A phenylalanine, its aromatic ring set among the leucines and charged side chains of a helical surface, is the most distinctive residue of this site on the target, Protein GrpE from Methanomicrobiales. All structures and binding effects here are model predictions, and experiments might show something else.

The target sequence: MDADREIKKPDEQPVSDQAGPPQPEINVEALTQENEALKKAYEELNERHLRLAADFDNFRRRTNRQIDEIREFALEKFAADLLDVADNFERALKADDASLREGLESIQKQFTGIMERYGIRHFECKNGEFDPEKHEAVVCIPSDHPEGTIVEEFMRGYCMHDRVIRHAKVAVSQRKE

The starting minibinder, 63 residues long: PSEGVRRAARTALRNSDMLADAFRDVLETRGLSGETDRLLRELLRILEDATAIVVAERMRPHN

Co-folded model of the target and the binder:
Amino acid sequence: MDADREIKKPDEQPVSDQAGPPQPEINVEALTQENEALKKAYEELNERHLRLAADFDNFRRRTNRQIDEIREFALEKFAADLLDVADNFERALKADDASLREGLESIQKQFTGIMERYGIRHFECKNGEFDPEKHEAVVCIPSDHPEGTIVEEFMRGYCMHDRVIRHAKVAVSQRKE
Amino acid sequence: PSEGVRRAARTALRNSDMLADAFRDVLETRGLSGETDRLLRELLRILEDATAIVVAERMRPHN
Repeated sequence: MDADREIKKPDEQPVSDQAGPPQPEINVEALTQENEALKKAYEELNERHLRLAADFDNFRRRTNRQIDEIREFALEKFAADLLDVADNFERALKADDASLREGLESIQKQFTGIMERYGIRHFECKNGEFDPEKHEAVVCIPSDHPEGTIVEEFMRGYCMHDRVIRHAKVAVSQRKE
Repeated sequence: PSEGVRRAARTALRNSDMLADAFRDVLETRGLSGETDRLLRELLRILEDATAIVVAERMRPHN
């Protein structure tokens, strides 16, 4: 801040050839009043700055608390939905074989609805190209596929909306020798 | 972490344990048809994945 301030000096050129009016006298009283006004303005600006800094800190703390509350609420709702699924799953597993299949199909639709509500999707890996933002290569396997092609999926990857929340664990093709 | 986040994590872990027990019971009592067995394994995998997501999001730092 101080490096960019350029203060113009008063005009100090001598009056050499003039038999004109007297040179204006420096008005000490006017300069003193201006100095006091500048000091007052500086103090007021400083107080506004401190107020703004405190307000920003209060806003930041309040916003962070609100974000935490939203995150906790979302986690609680998702867990509650999963608990409903688990209850239905347990009930379906106690049914006879004919009813079990129908119950599991119903649970599959319930799962799909919950995952869609929260924006959670898995992504297809097999026969695709390895992408380190989505996949973790845990092994390379000699194969006829091009090098870097995913040939096996050991663990599903998931994204929530546009963010990868779990990397898929995959085997990638290595050139045969 | 808040009590709500701890409750969500405990719920996710309980769901995983409960389903593993139920799955074992079905496997021990009788074999299932191929399609029913496949569907059961798929749903169990998805539930375990969803549980892991809840646990991971609970432990994720935020700024």

Each trial mutates the template, meaning the best binder so far. The starting design has no reliable placement on the target.

What happens when L40R+E42K puts positive charges on the binder's second helix? Predicted affinity decreases. Neither design settles convincingly on the target, so contacts cannot explain the difference, and the template stays.

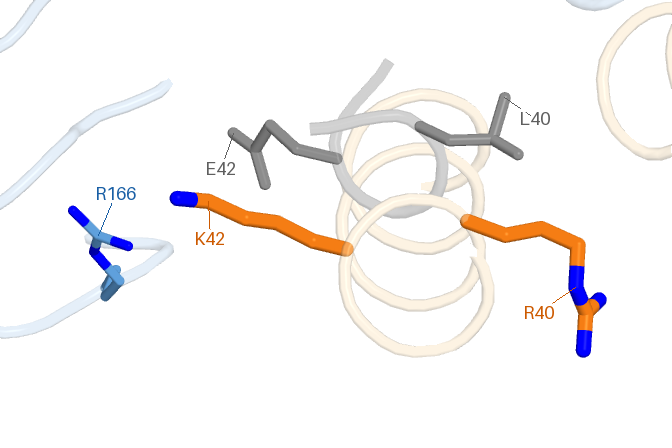
L40R+E42K with target Arg166, the old binder laid onto the new pose; old side chains are gray, new ones orange and target residues blue. These views use one predicted model apiece and draw its polar contacts as dashes; the discussion ignores those that don't recur across predictions.

How does R45L+I46T+H62N fare, in the second helix and the tail beyond it? The modelled interface improves, and this becomes the template. A defined pose emerges: binder Thr46 rests on target Phe111, binder Asn62 hydrogen-bonds to target Asp68 and Arg71, and binder Leu45 just grazes target Arg156. An amide both donates and accepts hydrogen bonds, which may suit those oppositely charged partners, but no mutation is tested alone.

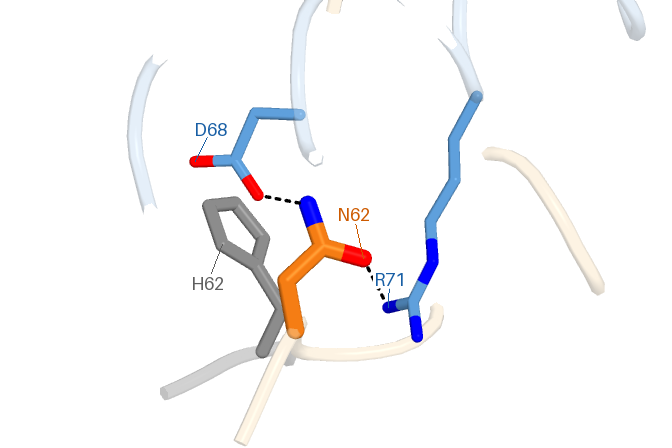
H62N with target Asp68 and Arg71.

What if L27I+L45R alters the first helix and restores arginine to the second? Predicted affinity increases greatly, and both mutations are carried forward. Binder position 27 has no lasting target contact before or after. Binder Arg45 lies against target Arg156 despite their like charges, and forms a salt bridge with target Glu153 that leucine cannot offer. That bridge plausibly helps, though the pose also shifts, bringing the binder's N-terminal end onto target Asp68 and Glu72.

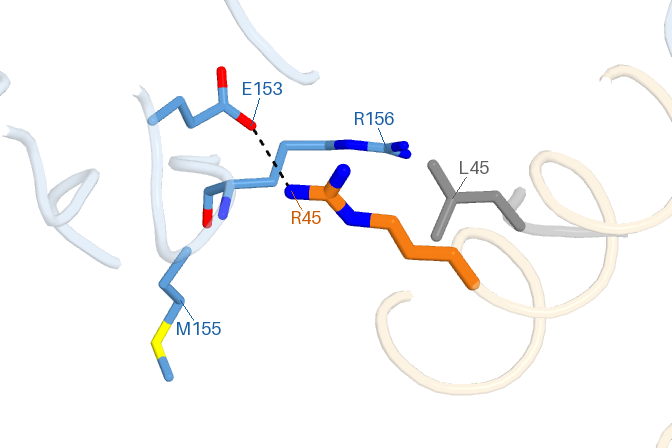
L45R with target Glu153, Met155 and Arg156.

What do the aromatic rings of T36Y+I53W do on the second helix? The modelled interface deteriorates sharply. Binder Tyr36 keeps target Arg101 but loses Leu100. Binder Trp53 reaches additional hydrophobic residues yet leaves target Tyr158, which also loses its hydrogen bond from binder Asp49. The added bulk may disturb an existing fit.

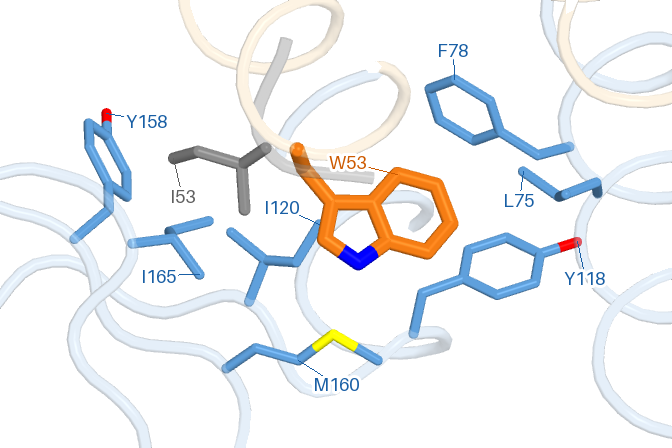
I53W with target Leu75, Phe78, Tyr118, Ile120, Tyr158, Met160 and Ile165.

Where does G4S+L19M+E42R, spread over both helices, lead? Predicted affinity decreases steeply, and the binder can no longer be placed reliably. In the template, Leu19 lies on target Val85 and Ala86, and Glu42 pairs with target Arg156. Reversing that charge could turn attraction into repulsion, although the other mutations may contribute.

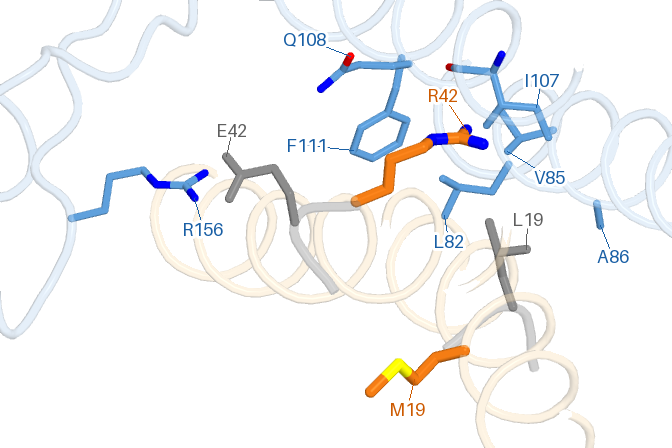
L19M+E42R laid onto the template's pose, with target residues including Val85, Ala86 and Arg156.

How does the second helix respond to T46I+R58G? The modelled interface deteriorates greatly. Binder Ile46 retains target Phe111 but loses threonine's contact with Met115 and hydrogen bond to Arg156. Binder Gly58, lacking a side chain, only brushes target Leu75, where arginine lay along Arg71, Ala74 and Leu75. The pose moves, and either loss could matter.

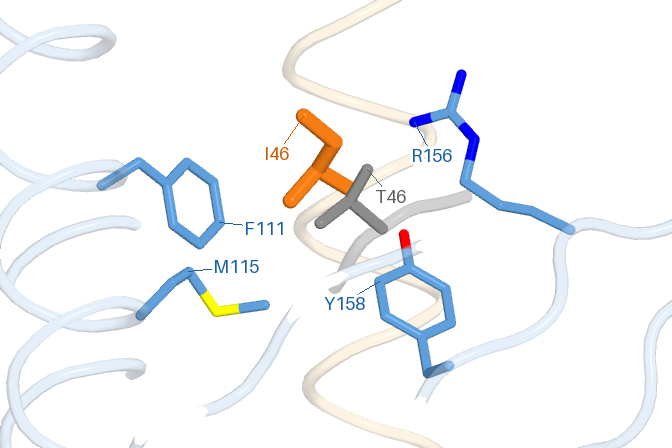
T46I with target Phe111, Met115, Arg156 and Tyr158.

What comes of trimming that helix's side chains with E35D+A50G? Predicted affinity is essentially unchanged, so the template stays. Binder Asp35 adds a salt bridge to the existing contact with target Arg101, while Gly50 nearly loses alanine's contact with target Met115. The effects may cancel, or both may be small.

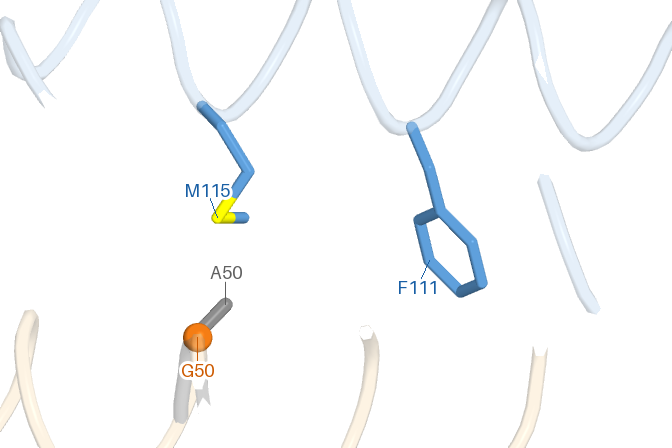
A50G with target Phe111 and Met115.

And V5L+L47R, with a mutation in each helix? There is a large decrease in predicted affinity, and no dependable pose remains. The template's Val5 meets target Asp68 and Glu72, while its Leu47 sits against target Leu82 and Phe111. Placing a charge among those hydrophobic groups is a likely, though unisolated, cause.

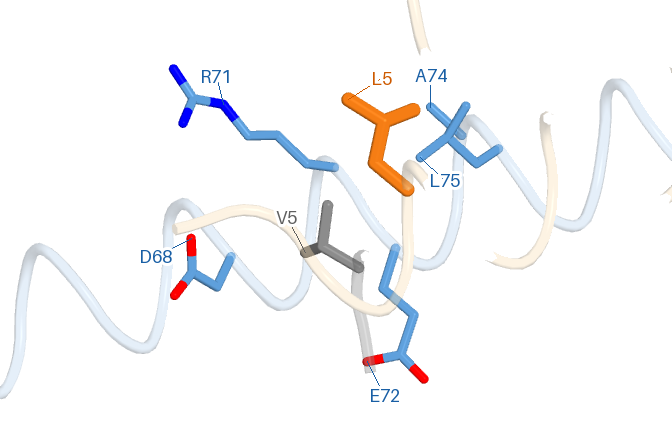
V5L laid onto the template's pose, with target Asp68, Arg71, Glu72, Ala74 and Leu75.

What does a methionine in each helix, A12M+R45M, bring? The modelled interface holds about level, and the template is retained. Binder Met12 adds target Phe78 to its contact with Ala79, while binder Thr51 loses that ring. Binder Met45 still touches target Arg156, shedding both the like-charge pairing and the bridge to target Glu153. That bridge therefore seems dispensable in this combination.

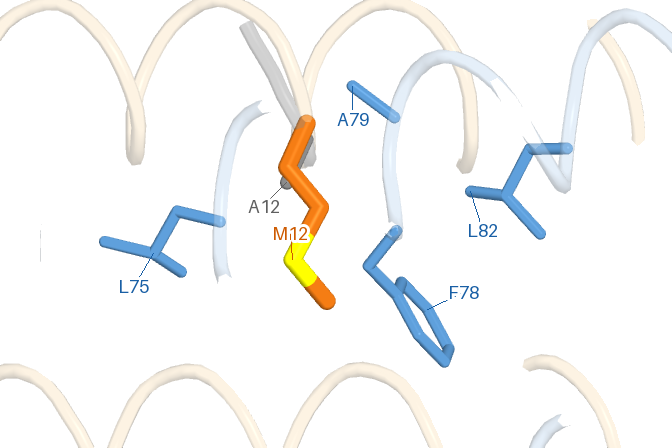
A12M with target Leu75, Phe78, Ala79 and Leu82.

How about T36W+R60Y, in the second helix and tail? Predicted affinity decreases markedly. Binder Trp36 trades target Leu100 for Leu104, and Tyr60 loses the backbone hydrogen bond to target Arg71. As the pose shifts, binder Leu40 and Leu43 leave target Phe89 and Leu104, respectively. Both aromatics tried at position 36 accompany large losses, suggesting limited room, though neither comes alone.

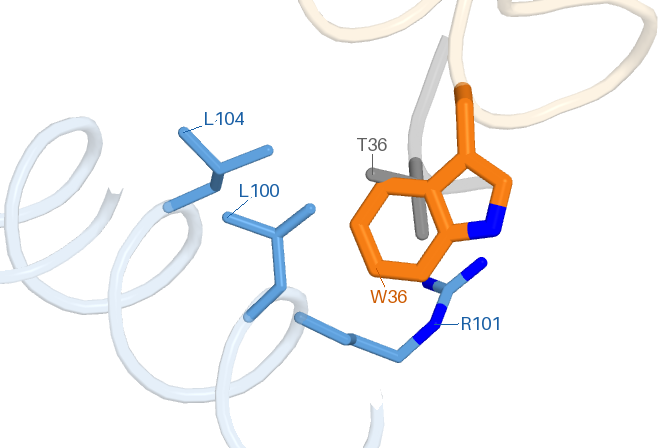
T36W with target Leu100, Arg101 and Leu104.

What follows when F23W+E57M enlarges a ring in the first helix and removes a charge from the second? The modelled interface deteriorates substantially. Binder Trp23 extends beyond target Phe89 to Ala92, Leu93 and Leu100, while Met57 keeps target Met160 but forfeits glutamate's salt bridge with Arg163. The binder shifts, losing N-terminal contacts with target Asp68 and Glu72. Extra local contact apparently does not offset the wider disruption.

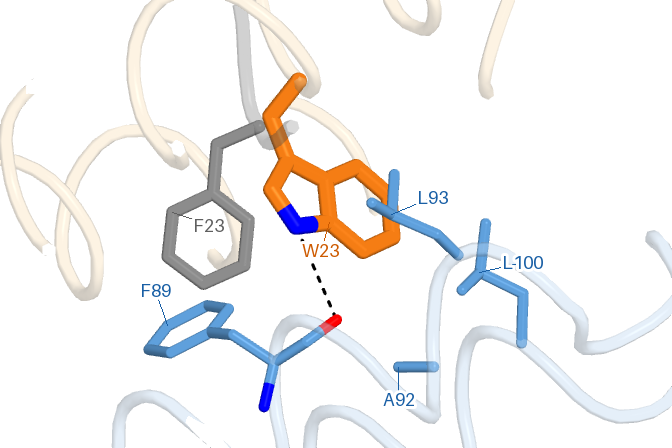
F23W with target Phe89, Ala92, Leu93 and Leu100, the old binder laid onto the new pose.

What is the effect of resizing side chains on both helices with A12M+T46W+L47V? Predicted affinity decreases greatly. Binder Trp46 keeps target Phe111 but loses Met115 and the hydrogen bond to Arg156. Binder Val47 touches target Phe89 instead of Leu82 and Phe111. Since A12M also appears in a neutral trial, suspicion falls mainly on positions 46 and 47.

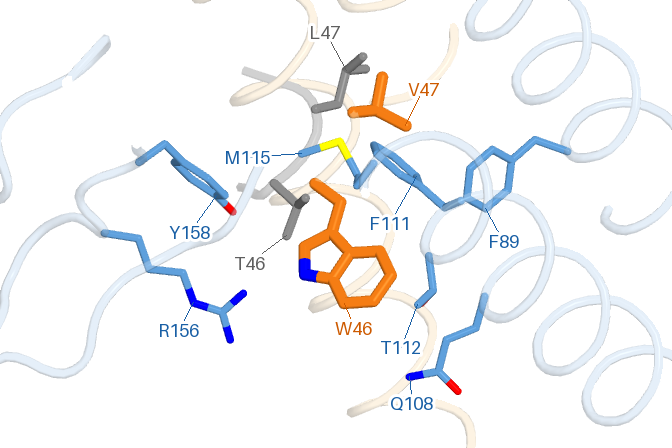
T46W+L47V with target residues including Phe89, Phe111, Met115 and Arg156.

How does A22V+F23L, at adjacent positions in the first helix, turn out? The modelled interface deteriorates sharply. Both binder residues still touch target Phe89, although binder Leu47 loses target Leu82. These contacts hardly explain so large a change; the loss of ring-to-ring packing is one possibility.

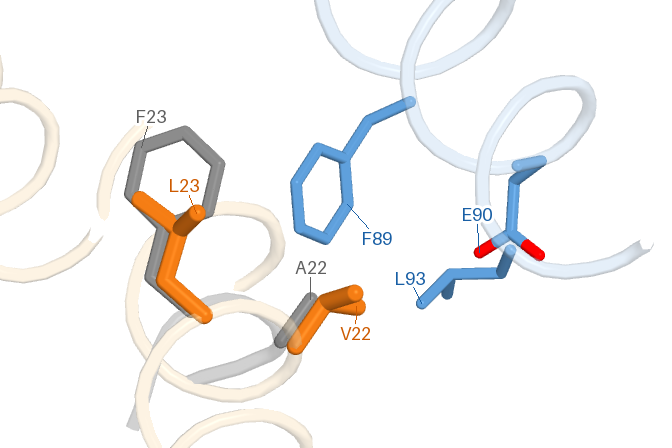
A22V+F23L with target Phe89, Glu90 and Leu93.

What if N15I+D49L makes a polar position in each helix hydrophobic? Predicted affinity stays about the same, and neither mutation is kept. Binder Ile15 lies against target Ala79, Leu82 and Leu83 without asparagine's hydrogen bond to the Ala79 backbone. Binder Leu49 still touches target Tyr158 but gives up the hydrogen bond to it and the salt bridge with Arg166. New hydrogen bonds from binder Arg30 to the target backbone may compensate.

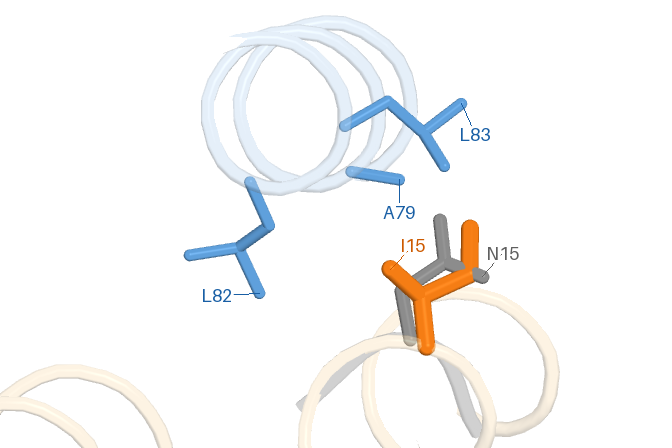
N15I with target Ala79, Leu82 and Leu83.

What does L47S+R60K do in the second helix and tail? The modelled interface deteriorates severely, leaving the binder's placement uncertain. Lysine preserves the charge at binder position 60, whereas small, polar serine probably cannot replace leucine against target Leu82 and Phe111. This agrees with the trials carrying arginine or valine at position 47.

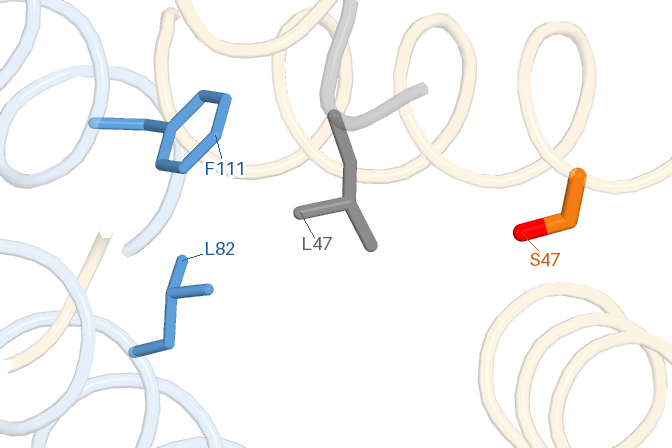
L47S laid onto the template's pose, with target Leu82 and Phe111.

How does A50I+R58E fare, adding bulk and reversing a charge in the second helix? Predicted affinity increases, and the variant becomes the template. Where alanine met only target Met115, binder Ile50 also reaches Phe78 and Phe111, plausibly filling a hydrophobic space. Binder Glu58 loses target Ala74 but stays against Leu75 and Arg71, whose positive charge may suit it. Either mutation could supply the gain.

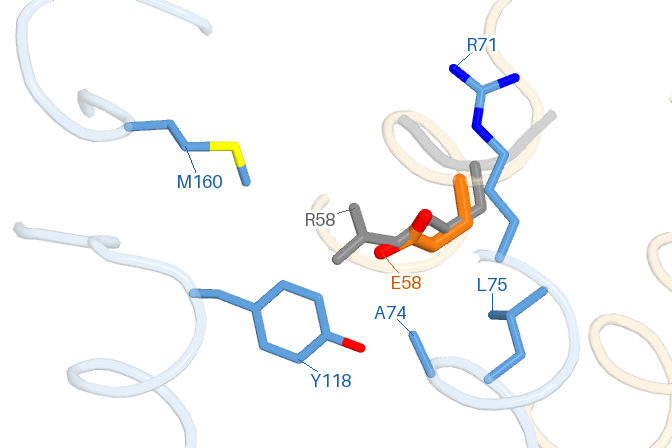
R58E with target Arg71, Ala74, Leu75, Tyr118 and Met160.

This design is the best overall, with predicted affinity far above the start and a confidently modelled interface. It carries L27I+I46T+A50I+R58E+H62N, with position 45 back at its original arginine.

The final sequence: PSEGVRRAARTALRNSDMLADAFRDVIETRGLSGETDRLLRELLRTLEDITAIVVAEEMRPNN

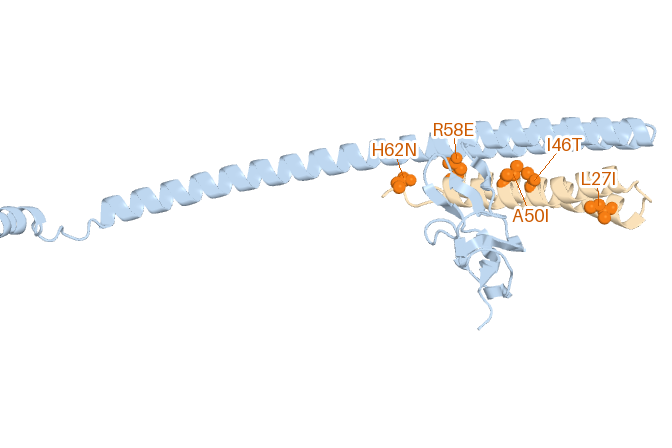
The final complex, with the target pale blue, the binder pale orange and side chains that differ from the start as orange spheres.

For this target, the predictions favor a closely fitted hydrophobic face spanning both binder helices. Binder Leu43, Leu47, Ile50 and Val54 cover the target surface around Phe78, Leu82, Phe111 and Met115, while binder Ala22, Phe23, Val26 and Leu40 surround target Phe89. Leucine appears preferable at 47, phenylalanine at 23, compact threonine at 36 and 46, and isoleucine at 50 and 53.

Around that face, the favored design has polar partners: binder Glu42, Asp49 and Glu57 meet target Arg156, Arg166 and Arg163, respectively, and binder Glu58 and Asn62 meet target Arg71. The salt bridges from binder positions 45 and 49 appear negotiable. Because mutations always come in combination, each preference remains an inference, but the predictions argue against large aromatics at 36, 46 and 53, resizing Phe23, charged or smaller residues at 47, glycine at 58, and removing the acids at 42 and 57.